The target was a plasmid stabilization protein from Gammaproteobacteria, or possibly one domain of it: MSTVQYSRTAIKGIQKLPANIADQFRTAFQEIADNRGNWNVKKLAGREGYRLRIGGYRGIYKIEGEQVMVLVLDVGPHGGIYK

The starting design was a 94-residue minibinder: MKIKELLEKDGRVDVELYSPKDGKIIKGIVYISKTKNGIEILLYIPDESDPGGIAMILNEEQANKYLDFIKENIDKIYTFEDIKKVVEEFLKKQ

Predicted complex (target, then binder):
């Protein structure tokens, strides 16, 4: 049974997300913790951690042992901007 | 109150857990939501200086047991390290 740790910043971030996006991030992090799913992730350049994208939003996380640690959840550079 | 009843309206809810000895002090916050993979329970404290909280996804029976376990241990929760201990203790019983 895998757990997901959320930083204070990530807790604040997830509370500001649209409900459907927040649900997708929660699902994604649990599936990533279980080594399942096919989510839009990339390893961060030159540092530990990964970036997950869902619907113009991004999540920054890292994996310590078997623990997924969510660090930030927010609007990506162009998320929410319609042009 | 059981998880099913808490989630009846919106499929998500914040539950503030108060100290049994001082009902005006919030000791912890439980964010509960229904997801495709089960019920997610995120436990954290209202102290912004602490590093955050821990979530896990459980079936309905386990989620009810976990919520009860958190309530039984709420007086022991002051910091994130206490949350880790509560989570670890619950998981040992699974």

The site was a short strand near the target's N terminus, V4 to Y6, together with the helical surface carrying I11, R26, Q30 and E31. The binder's fourth strand paired with the target's strand through backbone hydrogen bonds, binder G53 to target Y6 and binder A55 to target V4. Its second and third strands reached the helical surface, with Y31 and E40 against target R26 and Y44 against target I11. From its third helix, F80 rested on target Q5 and L91 on target M1.

All structures and binding outcomes here were computed predictions, with nothing measured. Each mutant was made by editing the running best, initially the starting binder, and was compared with it.

The first edit, S33E, was predicted to be very harmful. S33, on the binder's second strand, had only grazed target R26. Glutamate might seem a natural partner for that arginine, but the mutant could not be placed on the target with confidence. The longer side chain may have lacked room, or its charge may have been repelled by target D23 nearby.

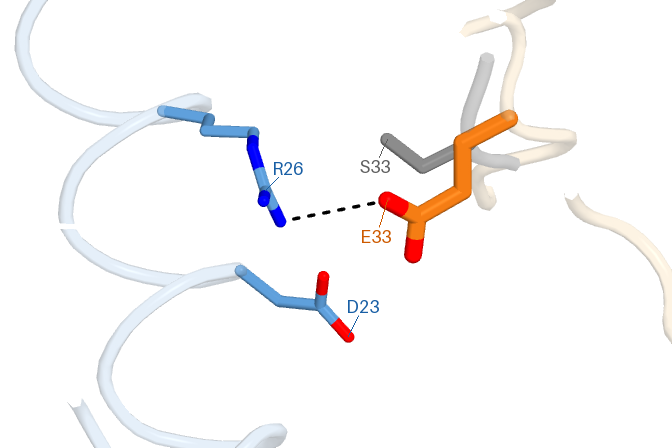
S33E is shown beside target D23 and R26, with the old side chain in gray, the new one in orange and the target's residues in blue. Dashes in these pictures mark polar contacts in a single prediction; the text follows the consensus of the predictions, so the two can differ.

I54Q came out as harmful in the prediction. The isoleucine had leaned on target T3 from the binder's pairing strand, and the glutamine mutant gave no reliable bound structure. A branched, nonpolar side chain suits both a strand and a threonine's methyl group, so either advantage could have been lost.

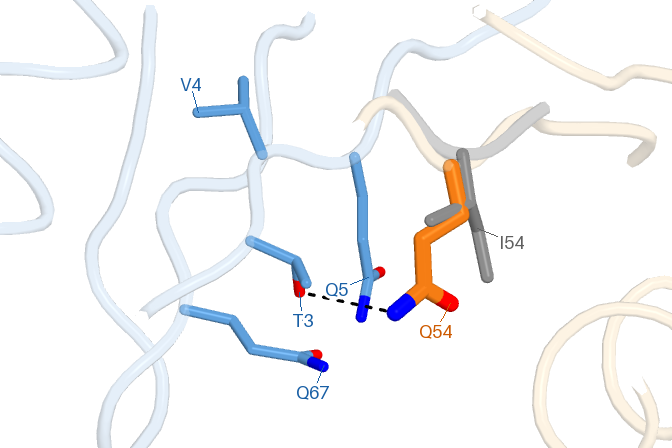
I54Q is shown with target T3, V4, Q5 and Q67.

Made together, A55M and I57T were predicted to be harmful. Binder A55 had sat against target Y6 while its backbone paired with V4, and binder I57 had covered target Q30. The mutant's placement was uncertain, so crowding by methionine could not be told apart from reduced packing by threonine.

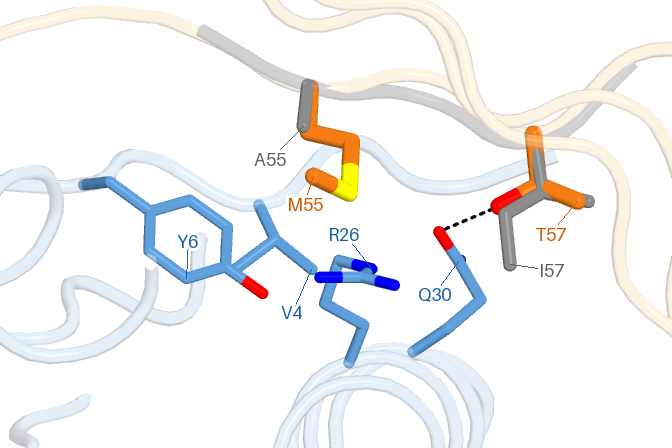
A55M and I57T appear with target V4, Y6, R26 and Q30.

Y31V with Y44F was predicted to be helpful, and this mutant became the running best. Binder Y31 had packed against target R26 and hydrogen-bonded to it, whereas valine only brushed target Q15, and binder S33 now settled against the arginine. At position 44, phenylalanine kept the contact with target I11 and gave up the hydrogen bond to Q15. Both hydrogen bonds were apparently dispensable, and removing the bulky ring at 31 may have let the arginine sit more comfortably on the binder's sheet.

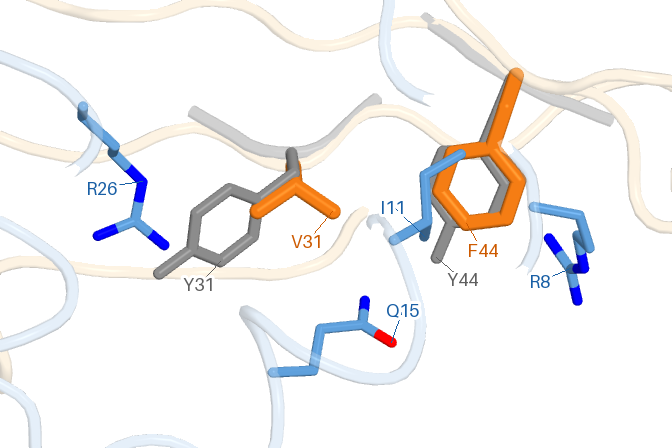
Y31V and Y44F are shown among target R8, I11, Q15 and R26.

The combination of F44N and F80A was computed to be harmful. Asparagine at 44 still reached target I11, but alanine at 80 lost the packing on target Q5 and found no stable replacement. Both edits removed an aromatic ring, so a smaller nonpolar contact surface was a plausible cause, though the cost could not be divided between them.

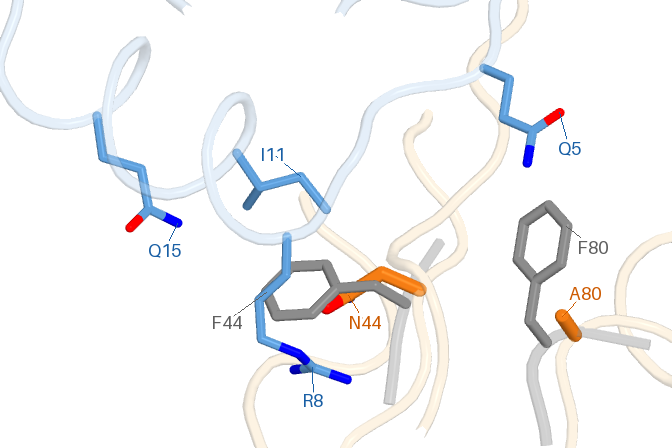
F44N and F80A are drawn with target Q5, R8, I11 and Q15.

For L42N, the predicted harm was large. The leucine, on the binder's third strand, had lain against target I11, and with asparagine no trustworthy complex emerged. A short polar amide was probably a poor substitute in a contact between two hydrocarbon side chains.

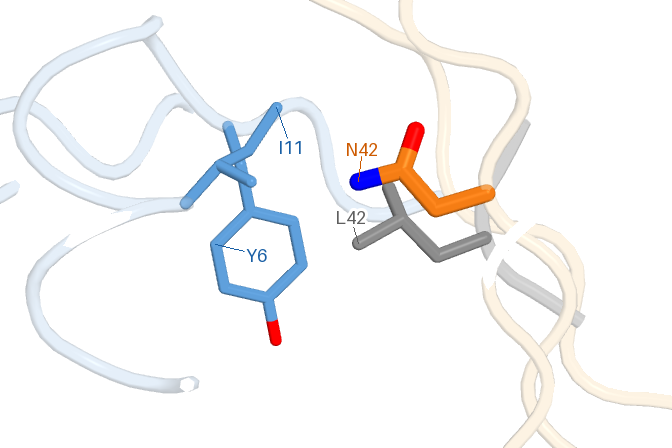
L42N is shown next to target Y6 and I11.

E40W was predicted to be very helpful and was carried forward. The glutamate had packed against target R26 and formed a salt bridge with it. Tryptophan kept the packing and extended it to target Y6, which binder L42 now also contacted. An indole can lie along an arginine's flat, charged end while touching a neighbouring ring, and that broader contact seemed to be worth much more than the charge pair.

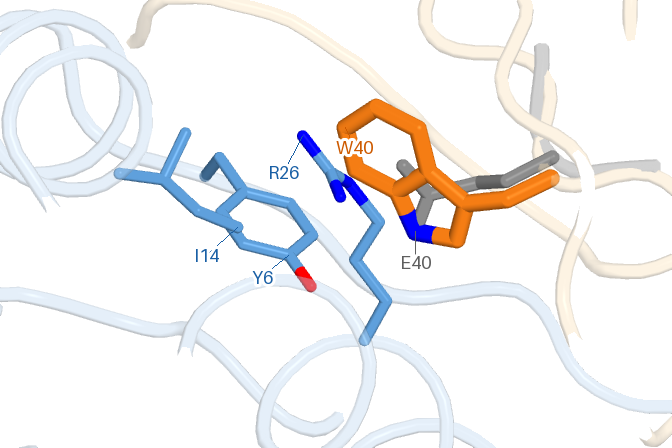
E40W appears with target Y6, I14 and R26.

The next mutant carried D47Q and P51K, a pair predicted to be helpful, and both edits joined the running best. In this binder loop, D47 had skimmed target R8, while glutamine made no lasting contact. P51 by then only grazed target Y6, whereas K51 made a backbone hydrogen bond to target Q5. Replacing proline frees the backbone, which may have mattered more than lysine's charge, but neither edit was tested alone.

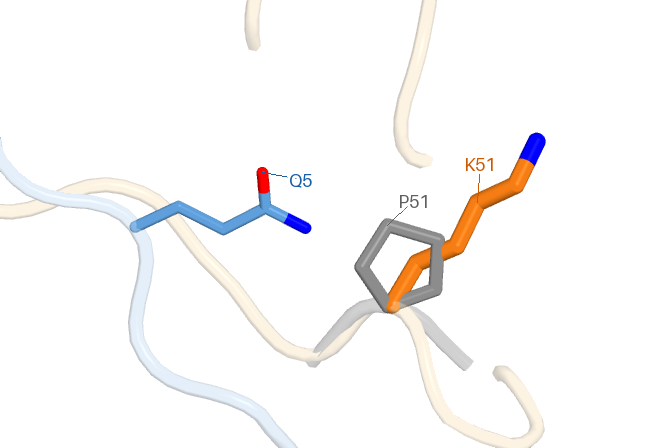
P51K is shown with target Q5.

Restoring tyrosine with F44Y was predicted to be harmless, with no gain either, so the running best kept F44. Either ring rested on target I11, and the hydroxyl seemed to matter little. This hinted that Y31V had supplied the earlier benefit, although the binder had changed in the meantime.

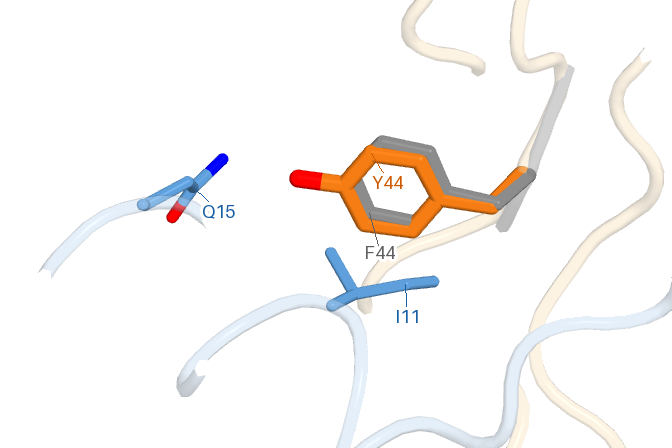
F44Y is drawn beside target I11 and Q15.

Together, G53M and F80T were very harmful by prediction. Methionine kept glycine's backbone bond to target Y6 and added packing on R8 and I11, while threonine scarcely reached target Q5, where the ring had rested. Binder K84 gained a hydrogen bond to target Q5 and binder V87 met target T3, but binder L42 left target Y6. The scattered changes suggested a shifted binder whose new contacts did not repay the old ones.

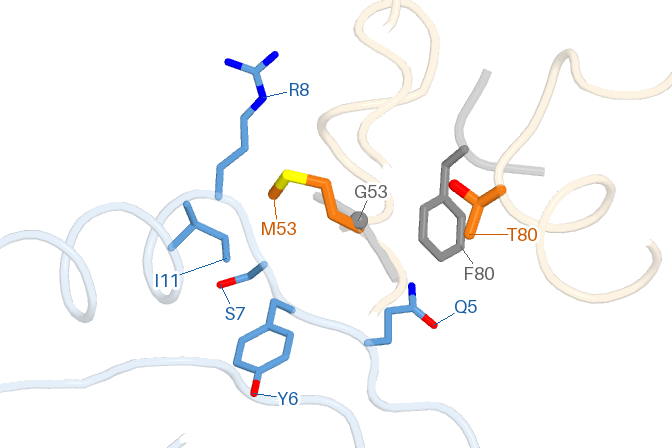
G53M and F80T are shown with target Q5, Y6, S7, R8 and I11.

W40F with D50Y was predicted to be neutral, and neither edit was kept. Phenylalanine contacted target Y6 and R26 as tryptophan had, though binder S33 lost its hydrogen bond to that arginine. Tyrosine at 50, like the aspartate, only brushed target S7 and R8. Unless the two edits offset each other, a smaller aromatic ring was enough at 40.

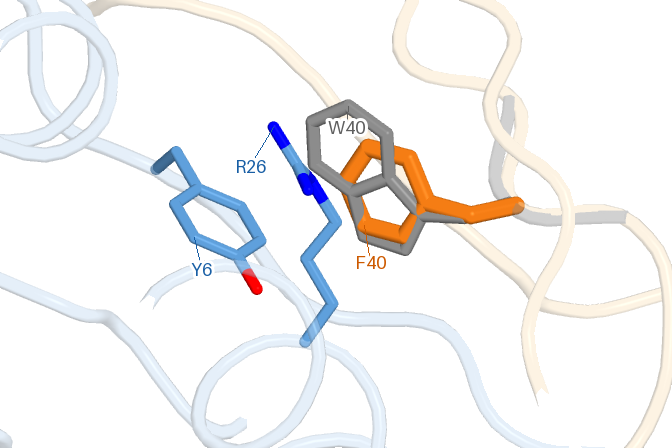
W40F appears beside target Y6 and R26.

I54S and A55V were predicted to do great harm as a pair. Serine traded the packing on target T3 for a hydrogen bond to Q5, while valine retained alanine's contacts with target V4 and Y6. Elsewhere, binder L42 came off target Y6, and binder K51 and I57 lost their backbone hydrogen bonds to target Q5 and Q30, respectively. Changing the middle of the pairing strand seemed to have loosened contacts on both sides.

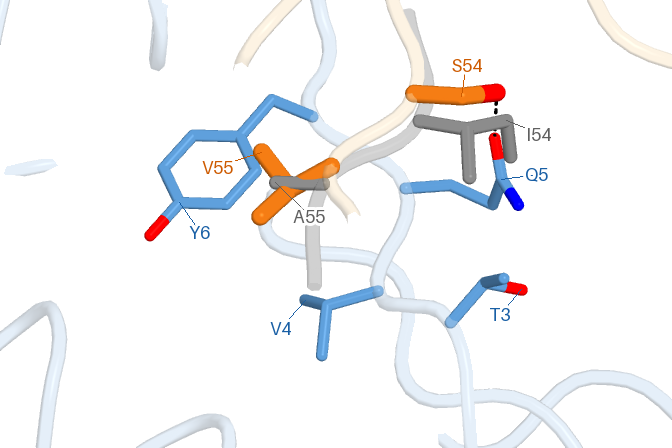
I54S and A55V are drawn with target T3, V4, Q5 and Y6.

On its own, F80Q was predicted to be harmful. The phenylalanine had packed against target Q5, which glutamine hardly touched. Alanine and threonine had also weakened or lost this contact in double mutants, and the single edit now supported the idea that the broad ring itself contributed.

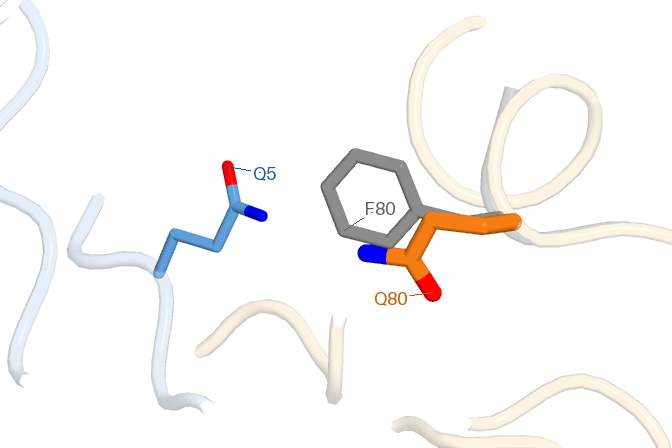
F80Q is shown next to target Q5.

The prediction for P46L with K51L was that the pair was harmful. Position 46 stayed in glancing contact with target R8, while L51 lost the backbone hydrogen bond to target Q5 and merely skimmed S7 and R8. Leucine has the same backbone groups as lysine, so avoiding proline at 51 did not guarantee that bond. Either edit could have reshaped the loop.

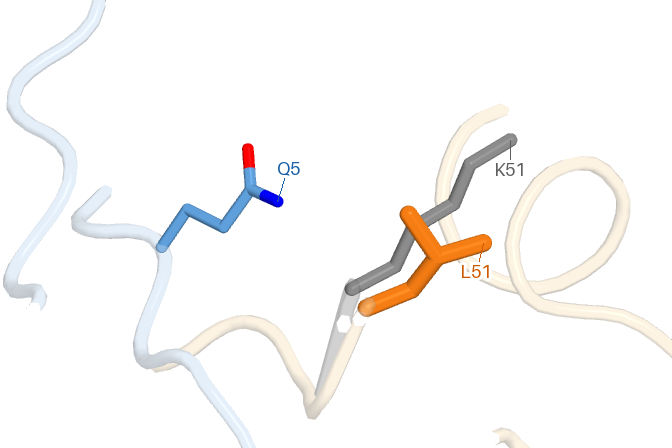
K51L is drawn with target Q5.

L42K was computed to be very harmful. Leucine had touched both target Y6 and I11, whereas lysine reached only I11. Binder F44 also lost that isoleucine, and binder S33 lost its packing and hydrogen bond with target R26. As with asparagine, a polar side chain seemed unwelcome at the centre of this nonpolar patch.

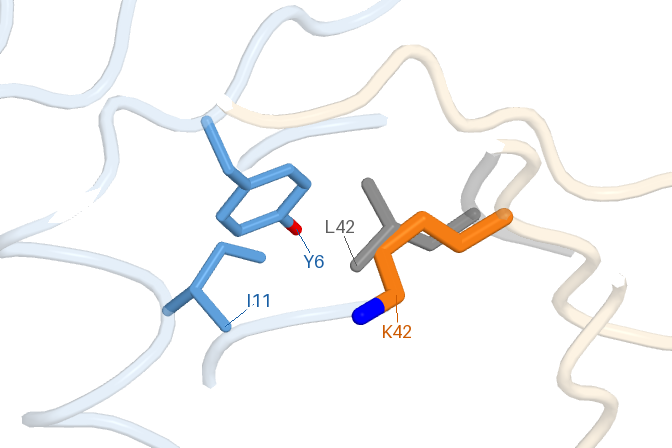
L42K appears with target Y6 and I11.

Combining F44Y with G53A was predicted to be harmful. Alanine preserved the backbone bond to target Y6 and touched target I11, but binder L42 and Y44 both lost their hold on that isoleucine. Since F44Y alone had been harmless in the same running best, G53A was the likely cause. Even a methyl group may have wedged the target away from the binder's third strand.

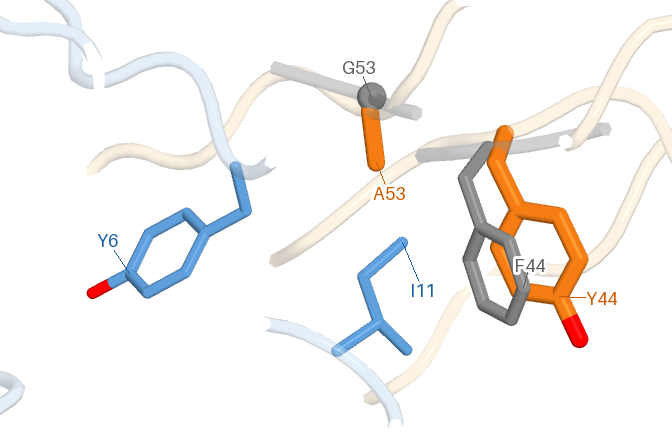
F44Y and G53A are shown beside target Y6 and I11.

With I54W, the predicted effect was strongly harmful. Tryptophan gave up isoleucine's contact with target T3 and lay against target Q5 and Q67, while binder W40 gained a hydrogen bond to target Y6. Taken with the glutamine and serine mutants, this suggested that position 54 depended on isoleucine's compact shape as well as its nonpolar character.

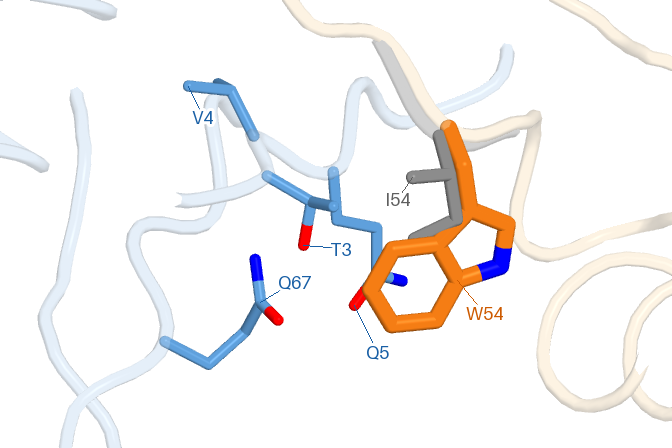
I54W is drawn among target T3, V4, Q5 and Q67.

S49F with G53R was predicted to be very harmful. Serine had only grazed target R8, whereas phenylalanine packed against R8 and I11. Arginine kept the backbone pairing with target Y6, added a hydrogen bond to that residue's backbone and lay along Y6, S7 and R8. Yet binder S33, L42 and F44 lost their packing on target R26, Y6 and I11, respectively. Once again a side chain at 53 seemed to displace established contacts, although S49F may have shared the blame.

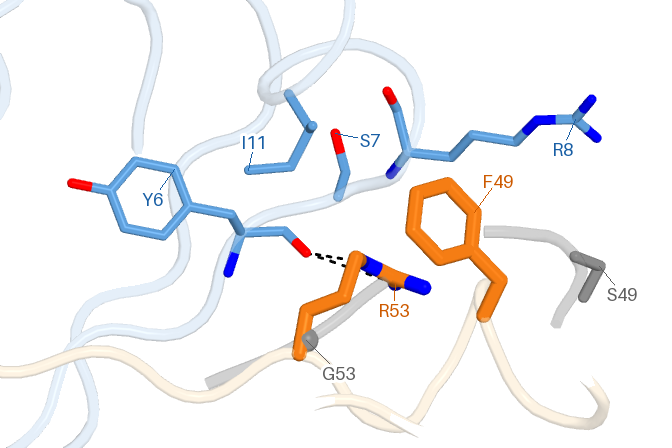
S49F and G53R appear with target Y6, S7, R8 and I11.

F44Y paired with E48D was predicted to be harmless but no improvement, and the running best stood. Tyrosine kept the packing on target I11 and also reached R8. Aspartate at 48 made a backbone hydrogen bond to that same arginine, which glutamate had only brushed. The contacts did not explain why these additions brought no gain.

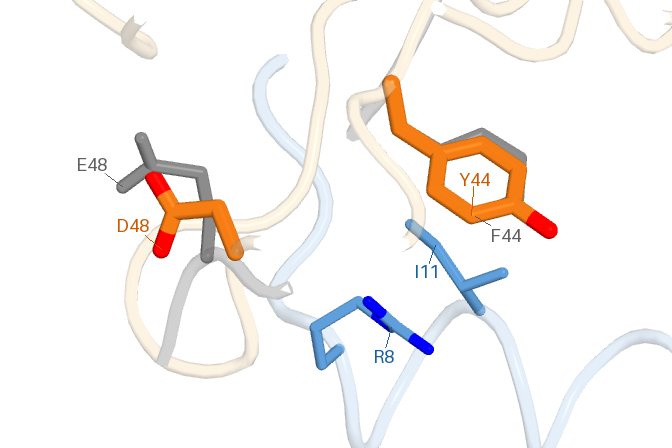
F44Y and E48D are shown with target R8 and I11.

The best design overall carried Y31V, E40W, Y44F, D47Q and P51K: MKIKELLEKDGRVDVELYSPKDGKIIKGIVVISKTKNGIWILLFIPQESDKGGIAMILNEEQANKYLDFIKENIDKIYTFEDIKKVVEEFLKKQ

It was predicted to bind far better than the starting design, and its interface was modelled with confidence.

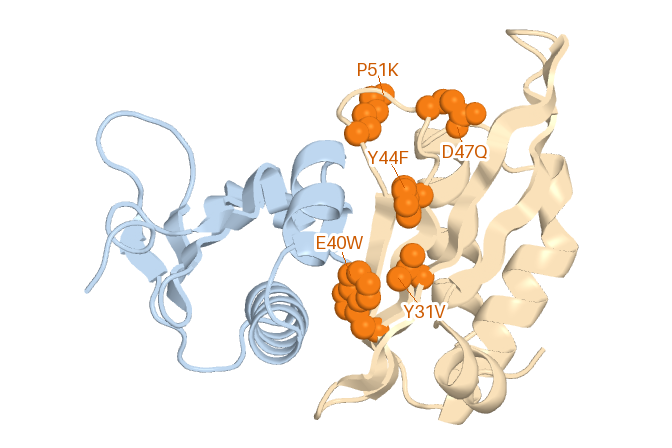
The whole final complex is shown with the target in pale blue, the binder in pale orange and the side chains that differ from the start as orange spheres.

The predictions favored a binder that paired with the target's N-terminal strand and packed closely beside it. On the binder's pairing strand, that meant glycine at 53 opposite target Y6 and isoleucine at 54 against target T3. Binder A55, bonded to target V4, and I57, on target Q30, also stayed, though they were only ever edited in double mutants. The neighbouring strand did best with an aromatic ring at 40 across target Y6 and R26, leucine at 42 against target Y6 and I11, and phenylalanine or tyrosine at 44 on target I11.

Around that core, the favored binder had a small serine at 33 beside target R26, phenylalanine at 80 on target Q5, and a loop in which K51 made a backbone hydrogen bond to that glutamine. Valine at 31 and glutamine at 47, like K51, arrived in helpful pairs, so their individual worth remained uncertain. The changes to avoid were glutamate at 33, polar residues at 42, polar or oversized residues at 54, loss of the ring at 80 and, most likely, any side chain at 53. Extra contacts around target R8 brought no predicted gain, and designs fared worse when such contacts came with lost packing by the binder's third strand on target Y6 or I11.